User: The target is small ribosomal subunit protein bS20 from an Omnitrophica bacterium.

Target sequence: MGGNPCGTIYWLTRITLFVIFVHKFFELRSHLKGVTPVPQRRTAIKDLRRNRKRHLHNLDIKTDLRKTIKKFLALVSDKSAVEAQSALKLIYKKLDKAAKRHILHDNTASRRKARFSKLVKSITP

Starting binder: DPLMRRLLRRLQRMARAGLADESMMIILEILLELFEFEMEDEDDEEEEGEEGEEEEDEDIRRIMRMMRRMLRDLIRELRRFIRERRRRRARS

The two are predicted to dock like this:
């Protein structure tokens, strides 16, 4: 029996173990955050006076980008191809803008655009 | 994260139903993007990192990198499995 079964049961076992591992990780992460007195962020004190305005502006861009990406991923998970394609165009613009402002590295922006494009193609018949 | 939790439940349901198809691969890829998004936030230490050397944060980051690798491996192997199944059906 070699040890690598060719079949659906092999994949089901691996997927089940992965789901269990992720659940364990979220329990561990929640427990560790409860041990440290630090809030959701690494540091609660953000008084970098030199770059405060730029930091706040970059944070707004990053927060907007994150919200847009999560909305897109939810559309892809629902297999709403038309709506996901519209959201993808908006994401492209926001990724390019973030890369120009050096909030993201150019390589990171390109990698994400390629992955999101592939995701939309996967749900489009 | 409500989206991630919903996707994990759906993934587990698909596994119990014996499904190993393109829908499963799509969910795995979405999870990968969510993990990379979380890791990107953790790797952006320039935000106020006057004390960026916290051991517990490093352990979390290492575990997240391991989860990313596991997810990439799962996606690669599932894609190969689906492609091979498709080729066999095409030859029949």
């Amino acid at each position: 029996m070699g040890g690598n079964p060719c079949g659906t049961i092999y994949w089901l076992t691996r997927i089940t173990l992965f789901v269990i591992f992720v659940h364990k990780f979220f329990e561990l992460r929640s427990h560790l955050k409860g041990v440290t007195p630090v809030p959701q962020r690494r540091t609660a004190i953000k008084d970098l006076r030199r770059n405060r305005k730029r930091h706040l502006h970059n944070l707004d861009i990053k927060t907007d980008l994150r919200k847009t990406i999560k909305k897109f991923l939810a559309l892809v998970s629902d297999k709403s191809a038309v709506e996901a394609q519209s959201a993808l165009k908006l994401i492209y613009k926001k990724l390019d803008k973030a890369a120009k402002r050096h909030i993201l590295h150019d390589n990171t922006a390109s990698r994400r655009k390629a992955r999101f494009s592939k995701l939309v193609k996967s749900i489009t018949p | 994260d409500p989206l991630m939790r919903r996707l994990l439940r759906r993934l587990q349901r698909m596994a119990r139903a014996g499904l190993a198809d393109e829908s499963m691969m799509i969910i795995l890829e979405i999870l990968l993007e969510l993990f990379e998004f979380e890791m990107e936030d953790e790797d952006d230490e320039e935000e106020e990192g006057e004390e960026g050397e916290e051991e517990e944060d490093e352990d979390i980051r290492r575990i997240m990198r391991m989860m990313r690798r596991m997810l990439r491996d799962l996606i690669r192997e599932l894609r190969r499995f689906i492609r091979e199944r498709r080729r066999r059906r095409a030859r029949s």

Every structure and effect discussed here is computed, with each outcome resting on a model's assessment of the interface rather than a measurement.

What's the likely effect of the binder edits D1->N, R6->K and L8->K?

Model: Likely a loss in binding. Binder K6 gains a salt bridge to target D78, and N1 makes no lasting contact. Position 8 leaves target V19 and V22 for I20 as the pose shifts. A charged lysine probably suits that greasy patch poorly.

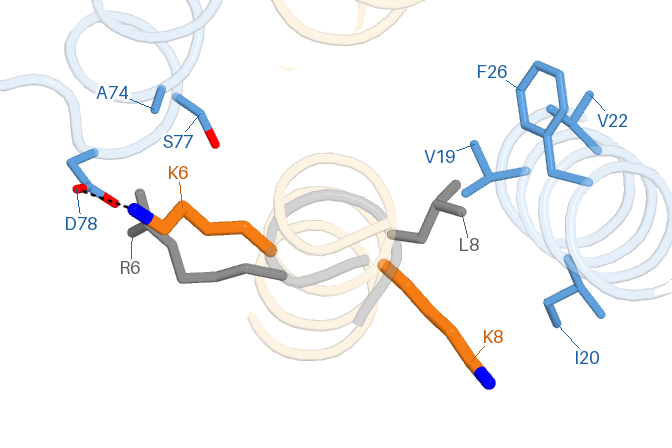
R6->K and L8->K near target V19, I20, V22 and D78, with old side chains gray, new ones orange and target residues blue. Dashes in these pictures mark polar contacts in a single prediction; the text follows the consensus of the predictions, so the two can differ.

User: Any binding penalty from F37->H, E38->Y and E42->S?

Model: Yes, a predicted penalty. Binder F37 lies against target R66, I69, K70 and R112, whereas histidine keeps only R66. Y38 reaches target F26 and hydrogen-bonds to K70, but positions 38 and 42 both lose their salt bridges to target R29. Lost packing and lost charge pairing may each contribute.

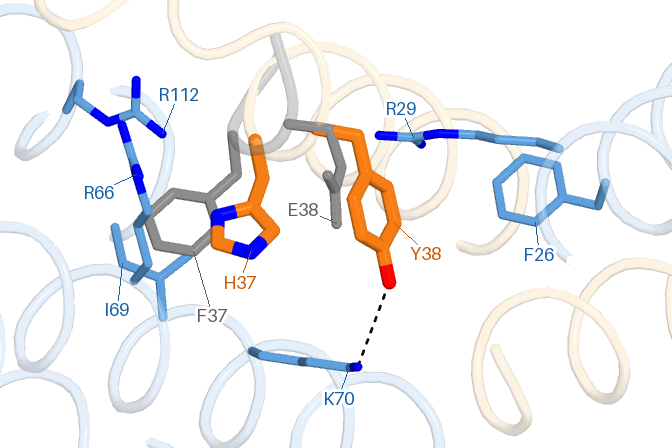
F37->H and E38->Y with target F26, R29, R66, I69, K70 and R112.

User: Could you check whether L7->F, E40->A and L78->P give the target a stronger partner than the running best?

Model: No, a far weaker one is predicted, and the model cannot place it reliably. Alanine cannot keep the salt bridge from binder E40 to target R112. Proline may disrupt the binder's third helix, where L78 rests on target W11.

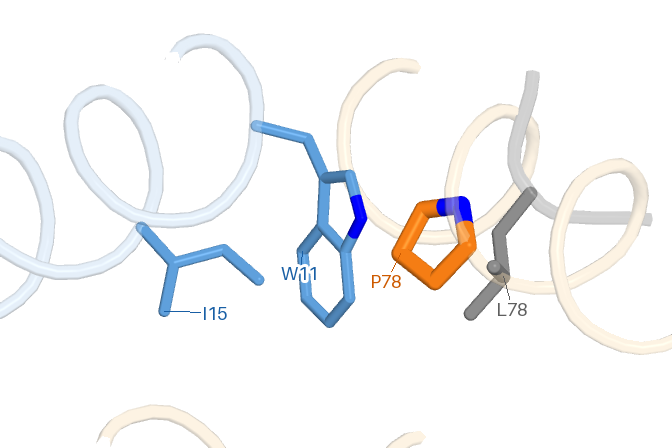
L78->P beside target W11 and I15.

User: Following E48->L and L71->R, how does the binder compare with the running best?

Model: It is predicted to bind comparably, so the starting design stays. Binder position 48 remains peripheral, while 71 moves from target F18 to V22. The shifted pose gains salt bridges to target R29 and R52 but loses some first-helix packing, perhaps an even trade.

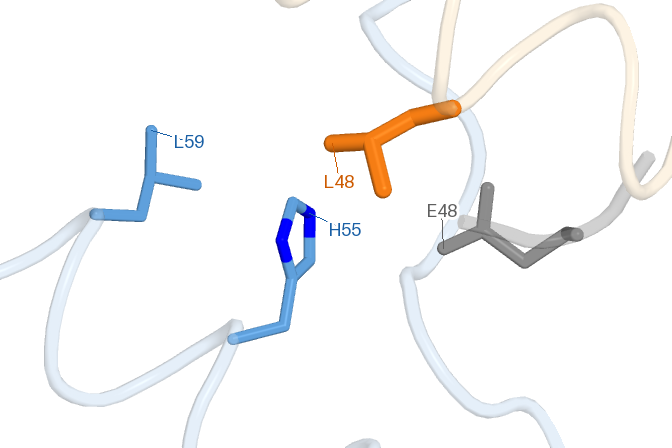
E48->L near target H55 and L59, with the old binder overlaid on the new pose.

User: Tell me whether L7->P, L28->F and M64->I affect binding.

Model: They seem to: predicted binding weakens greatly, with no dependable pose. Before the edits, binder L28 touches target I15 and M64 touches target F25. Proline inside the first helix is a plausible culprit, though the edits aren't tested separately.

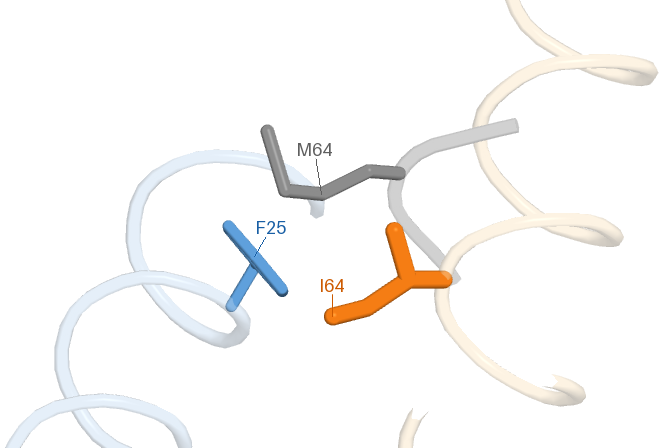
M64->I beside target F25, with the variant overlaid on the earlier design's pose.

User: What's the likely effect of R5->Y, A15->M and D41->E?

Model: Likely a gain in binding, making this the running best. Binder Y5 settles against target H23, where arginine had no stable contact. Position 15 goes from target L12 and I15 to I15, T16 and V19. The longer E41 lies along target R66 and moves its salt bridge from there to K70. Extra reach may help, but the credit can't be divided.

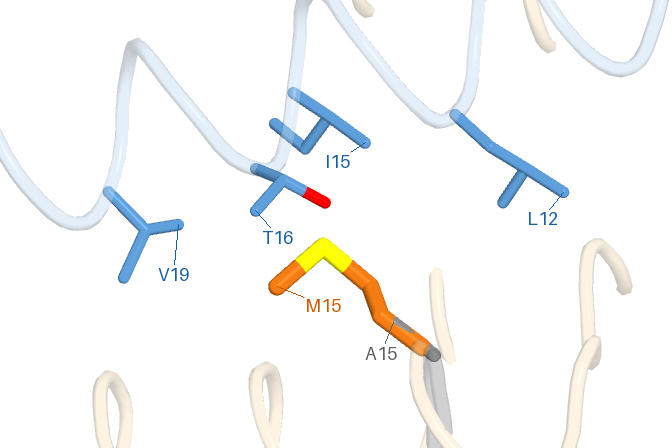
A15->M among target L12, I15, T16 and V19.

User: Any binding penalty from L74->H and F81->M?

Model: None; the prediction is a bonus, and both edits carry forward. Binder H74 keeps the backbone hydrogen bond to target W11 and the contacts with R14, I15 and F18, though it stops packing against W11. M81 nestles against target T8 and W11, where phenylalanine only grazed T8. A flexible side chain may fit this edge better.

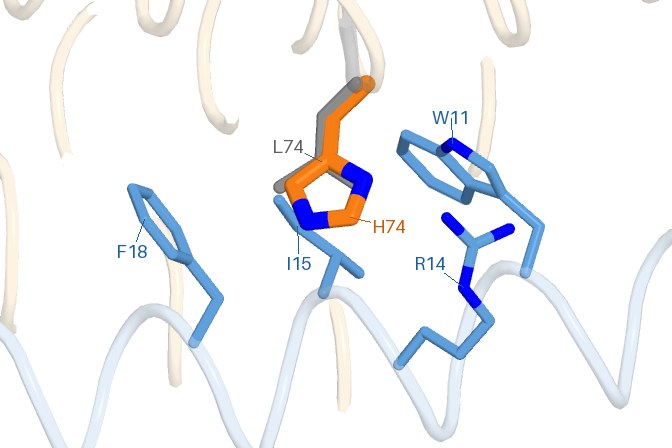
L74->H with target W11, R14, I15 and F18.

User: Do L19->R, E38->D and L78->F give the target a stronger partner?

Model: No, an equivalent one is predicted, so they are dropped. Binder position 19 only brushes target L12 either way. D38 keeps the salt bridge to target R29 but loses F26. F78 trades target W11 for R14, I15 and F18 in a shifted pose, so new packing may merely replace old.

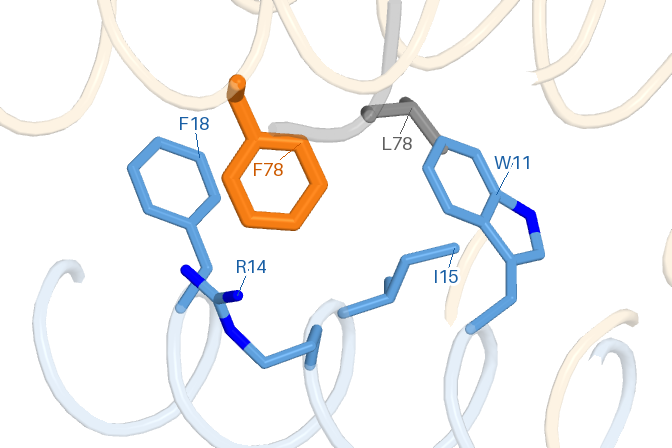
L78->F with target W11, R14, I15 and F18, the old binder overlaid on the new pose.

User: Following E51->Q, M64->L and M67->Q, how does the binder compare?

Model: It is predicted to bind worse. Binder M67 spans target F18, F21, V22, F25 and F26, while glutamine retains only F25. Position 64 slides from target F25 and F26 to R29 and L32, and 51 stays clear of the target. A polar amide probably serves this aromatic patch less well than methionine.

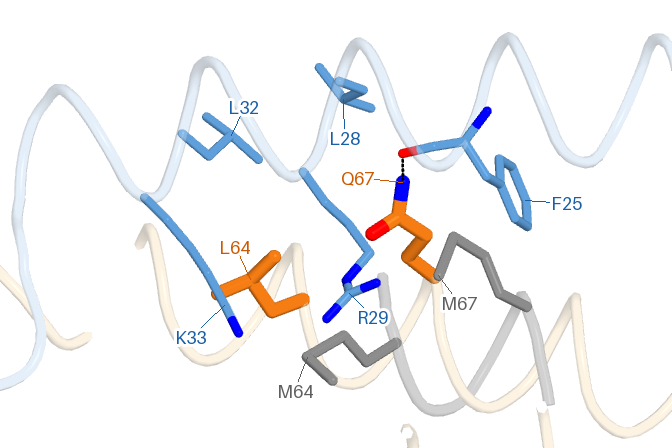
M67->Q and M64->L near target F25, R29 and L32, with the old binder overlaid on the new pose.

User: Tell me whether E33->R and E41->D affect binding.

Model: They seem to: modelled binding weakens. Binder E33 pairs with target R115 and touches F116; arginine instead puts positive charge beside R115. D41 pairs with target R66 in place of K70, and the pose shifts. Repulsion at 33 is a reasonable explanation.

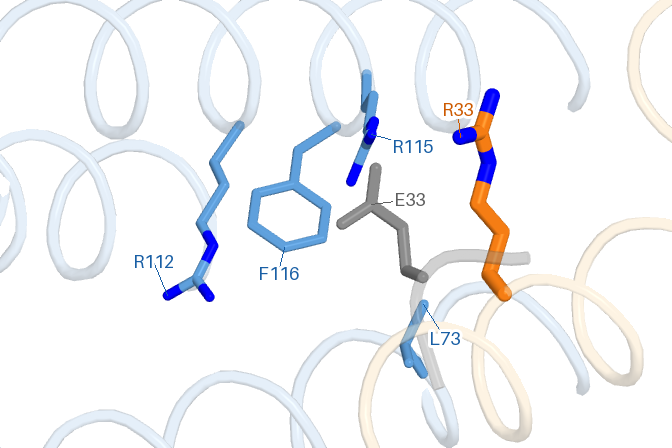
E33->R near target L73, R112, R115 and F116.

User: What's the likely effect of R6->H, I60->Q and E77->L?

Model: Likely a loss in binding. Binder positions 6 and 60 have little contact before or after. L77 still meets target W11 but cannot form glutamate's salt bridge to R14, which is the most evident cost.

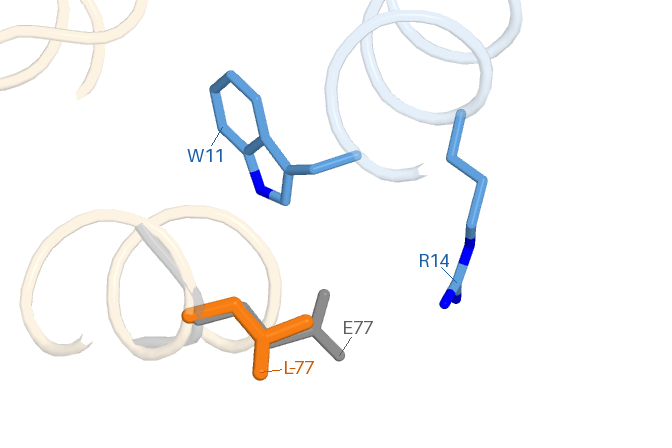
E77->L beside target W11 and R14.

User: Any binding penalty from D1->E, F37->L and E45->V?

Model: None; a bonus is predicted, and this becomes the running best. Binder L37 keeps target R66, I69 and K70 but releases R112, while E33 gains packing against target L73 and R115. Position 1 loses its salt bridge to target K70, and V45 makes no persistent contact. These contacts don't clearly explain the gain.

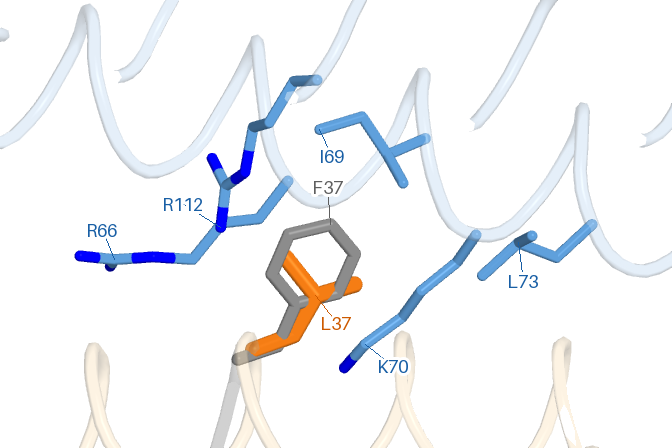
F37->L among target R66, I69, K70, L73 and R112.

User: Would L28->F, E33->K and M81->F give the target a stronger partner?

Model: No, a much weaker one is predicted. Binder K33 loses the salt bridge and sits near positive target R112 and R115, echoing the step with arginine there. As the pose shifts, position 28 leaves target W11 for I15 and F18, and 81 swaps target T8 for G7. Charge reversal is again suspect, though the added rings may share the blame.

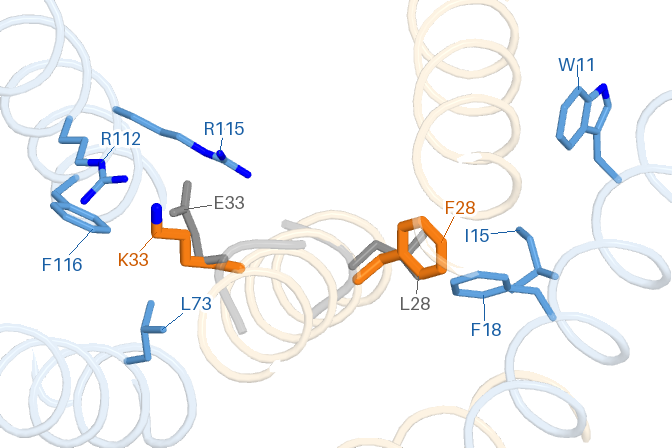
E33->K and L28->F with target W11, I15, F18, R112 and R115.

User: Following L34->E, D44->N and L78->I, how does the binder compare?

Model: It is predicted to bind far worse. Binder position 34 abandons target L73 for salt bridges to R66 and R112. Neutral N44 loses aspartate's contact with target L59 and its bridges to K62 and R66. Position 78 moves from target W11 to I15 and F18. The new charge pairs apparently cannot repay what the shifted pose gives up.

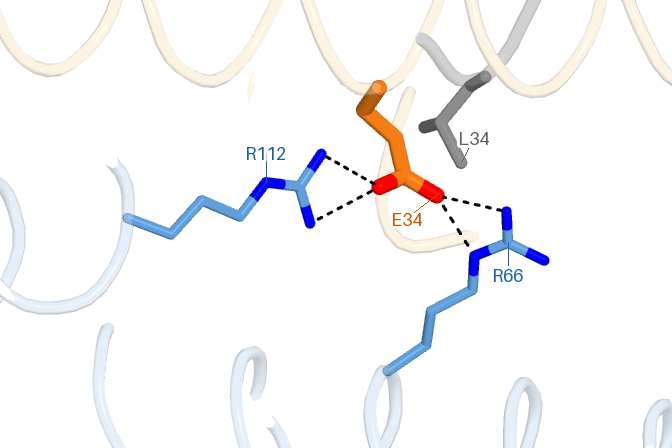
L34->E with target R66 and R112, the old binder overlaid on the new pose.

User: Tell me whether M15->A and M70->E affect binding.

Model: They don't appear to in the predictions, and the running best stands. Binder A15 only skims target L12, I15 and T16, losing methionine's closer packing, while E70 still touches target F18. This suggests M15 is dispensable, despite arriving in a favorable step.

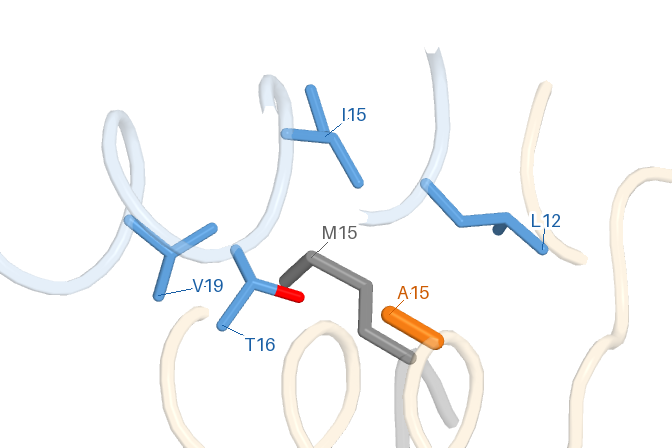
M15->A near target L12, I15, T16 and V19.

User: What's the likely effect of L8->W, L11->F and H74->F?

Model: Likely a loss in binding. Binder W8 keeps target V22 and exchanges H23 for F18 and V19. F11 packs against target I15 and V19, where leucine only brushed V19, and F74 adds packing against target W11. Yet binder Y5, M67 and M81 each lose contact elsewhere, so the bulkier rings may unsettle their neighbors.

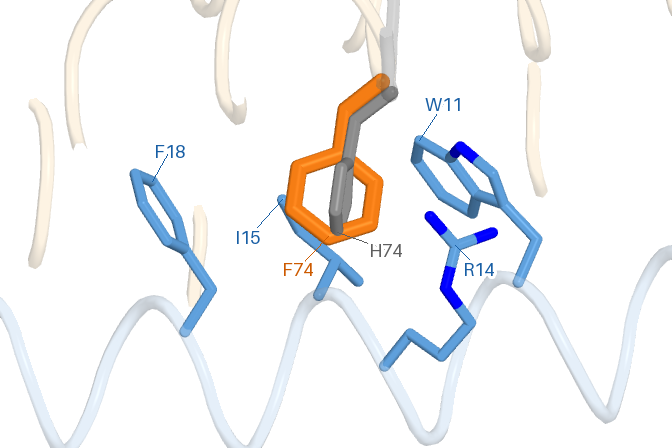
H74->F with target W11, R14, I15 and F18.

User: Which design is best overall?

Model: The one carrying R5->Y, A15->M, D41->E, L74->H, F81->M, D1->E, F37->L and E45->V. It is predicted to bind far better than the start, with a confidently modelled interface.

Final binder: EPLMYRLLRRLQRMMRAGLADESMMIILEILLELFELEMEEEDDVEEEGEEGEEEEDEDIRRIMRMMRRMLRDHIRELRRMIRERRRRRARS

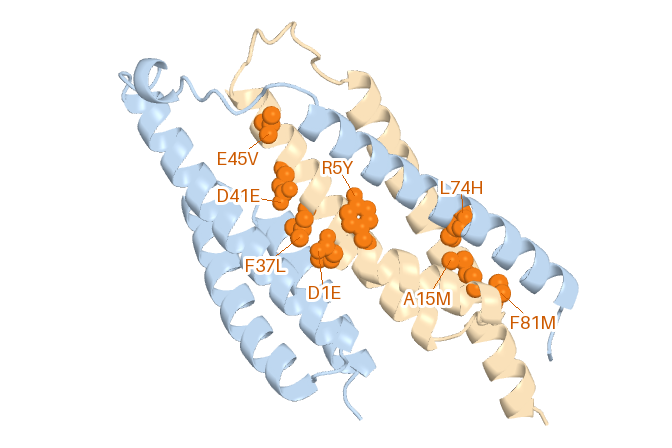
The whole final complex, target pale blue and binder pale orange, with side chains that differ from the start as orange spheres.

User: What does this target want from a binder?

Model: The predictions favor nonpolar cover for the target's helical face from W11 to F26. Binder L8, F35, M64 and M67 cover the end around V22, F25 and F26, with Y5 against target H23. Binder L28, L78 and M81 gather around target W11, with H74 nearby. Binder I30, L34 and L37 cover the target stretch around I69 and L73.

They also favor acids facing the target's positive residues: binder E33 with R115, E38 and E42 with R29, E40 with R66 and R112, E41 with K70, D44 with K62 and R66, and E77 with R14. Binder positions 15, 19, 48 and 70 look more tolerant.

They disfavor positive charge at binder 33, polar replacements at 8, 34, 37 and 67, prolines within helices, and several bulky rings added together. Because every step combines edits, these position-by-position preferences remain inferences.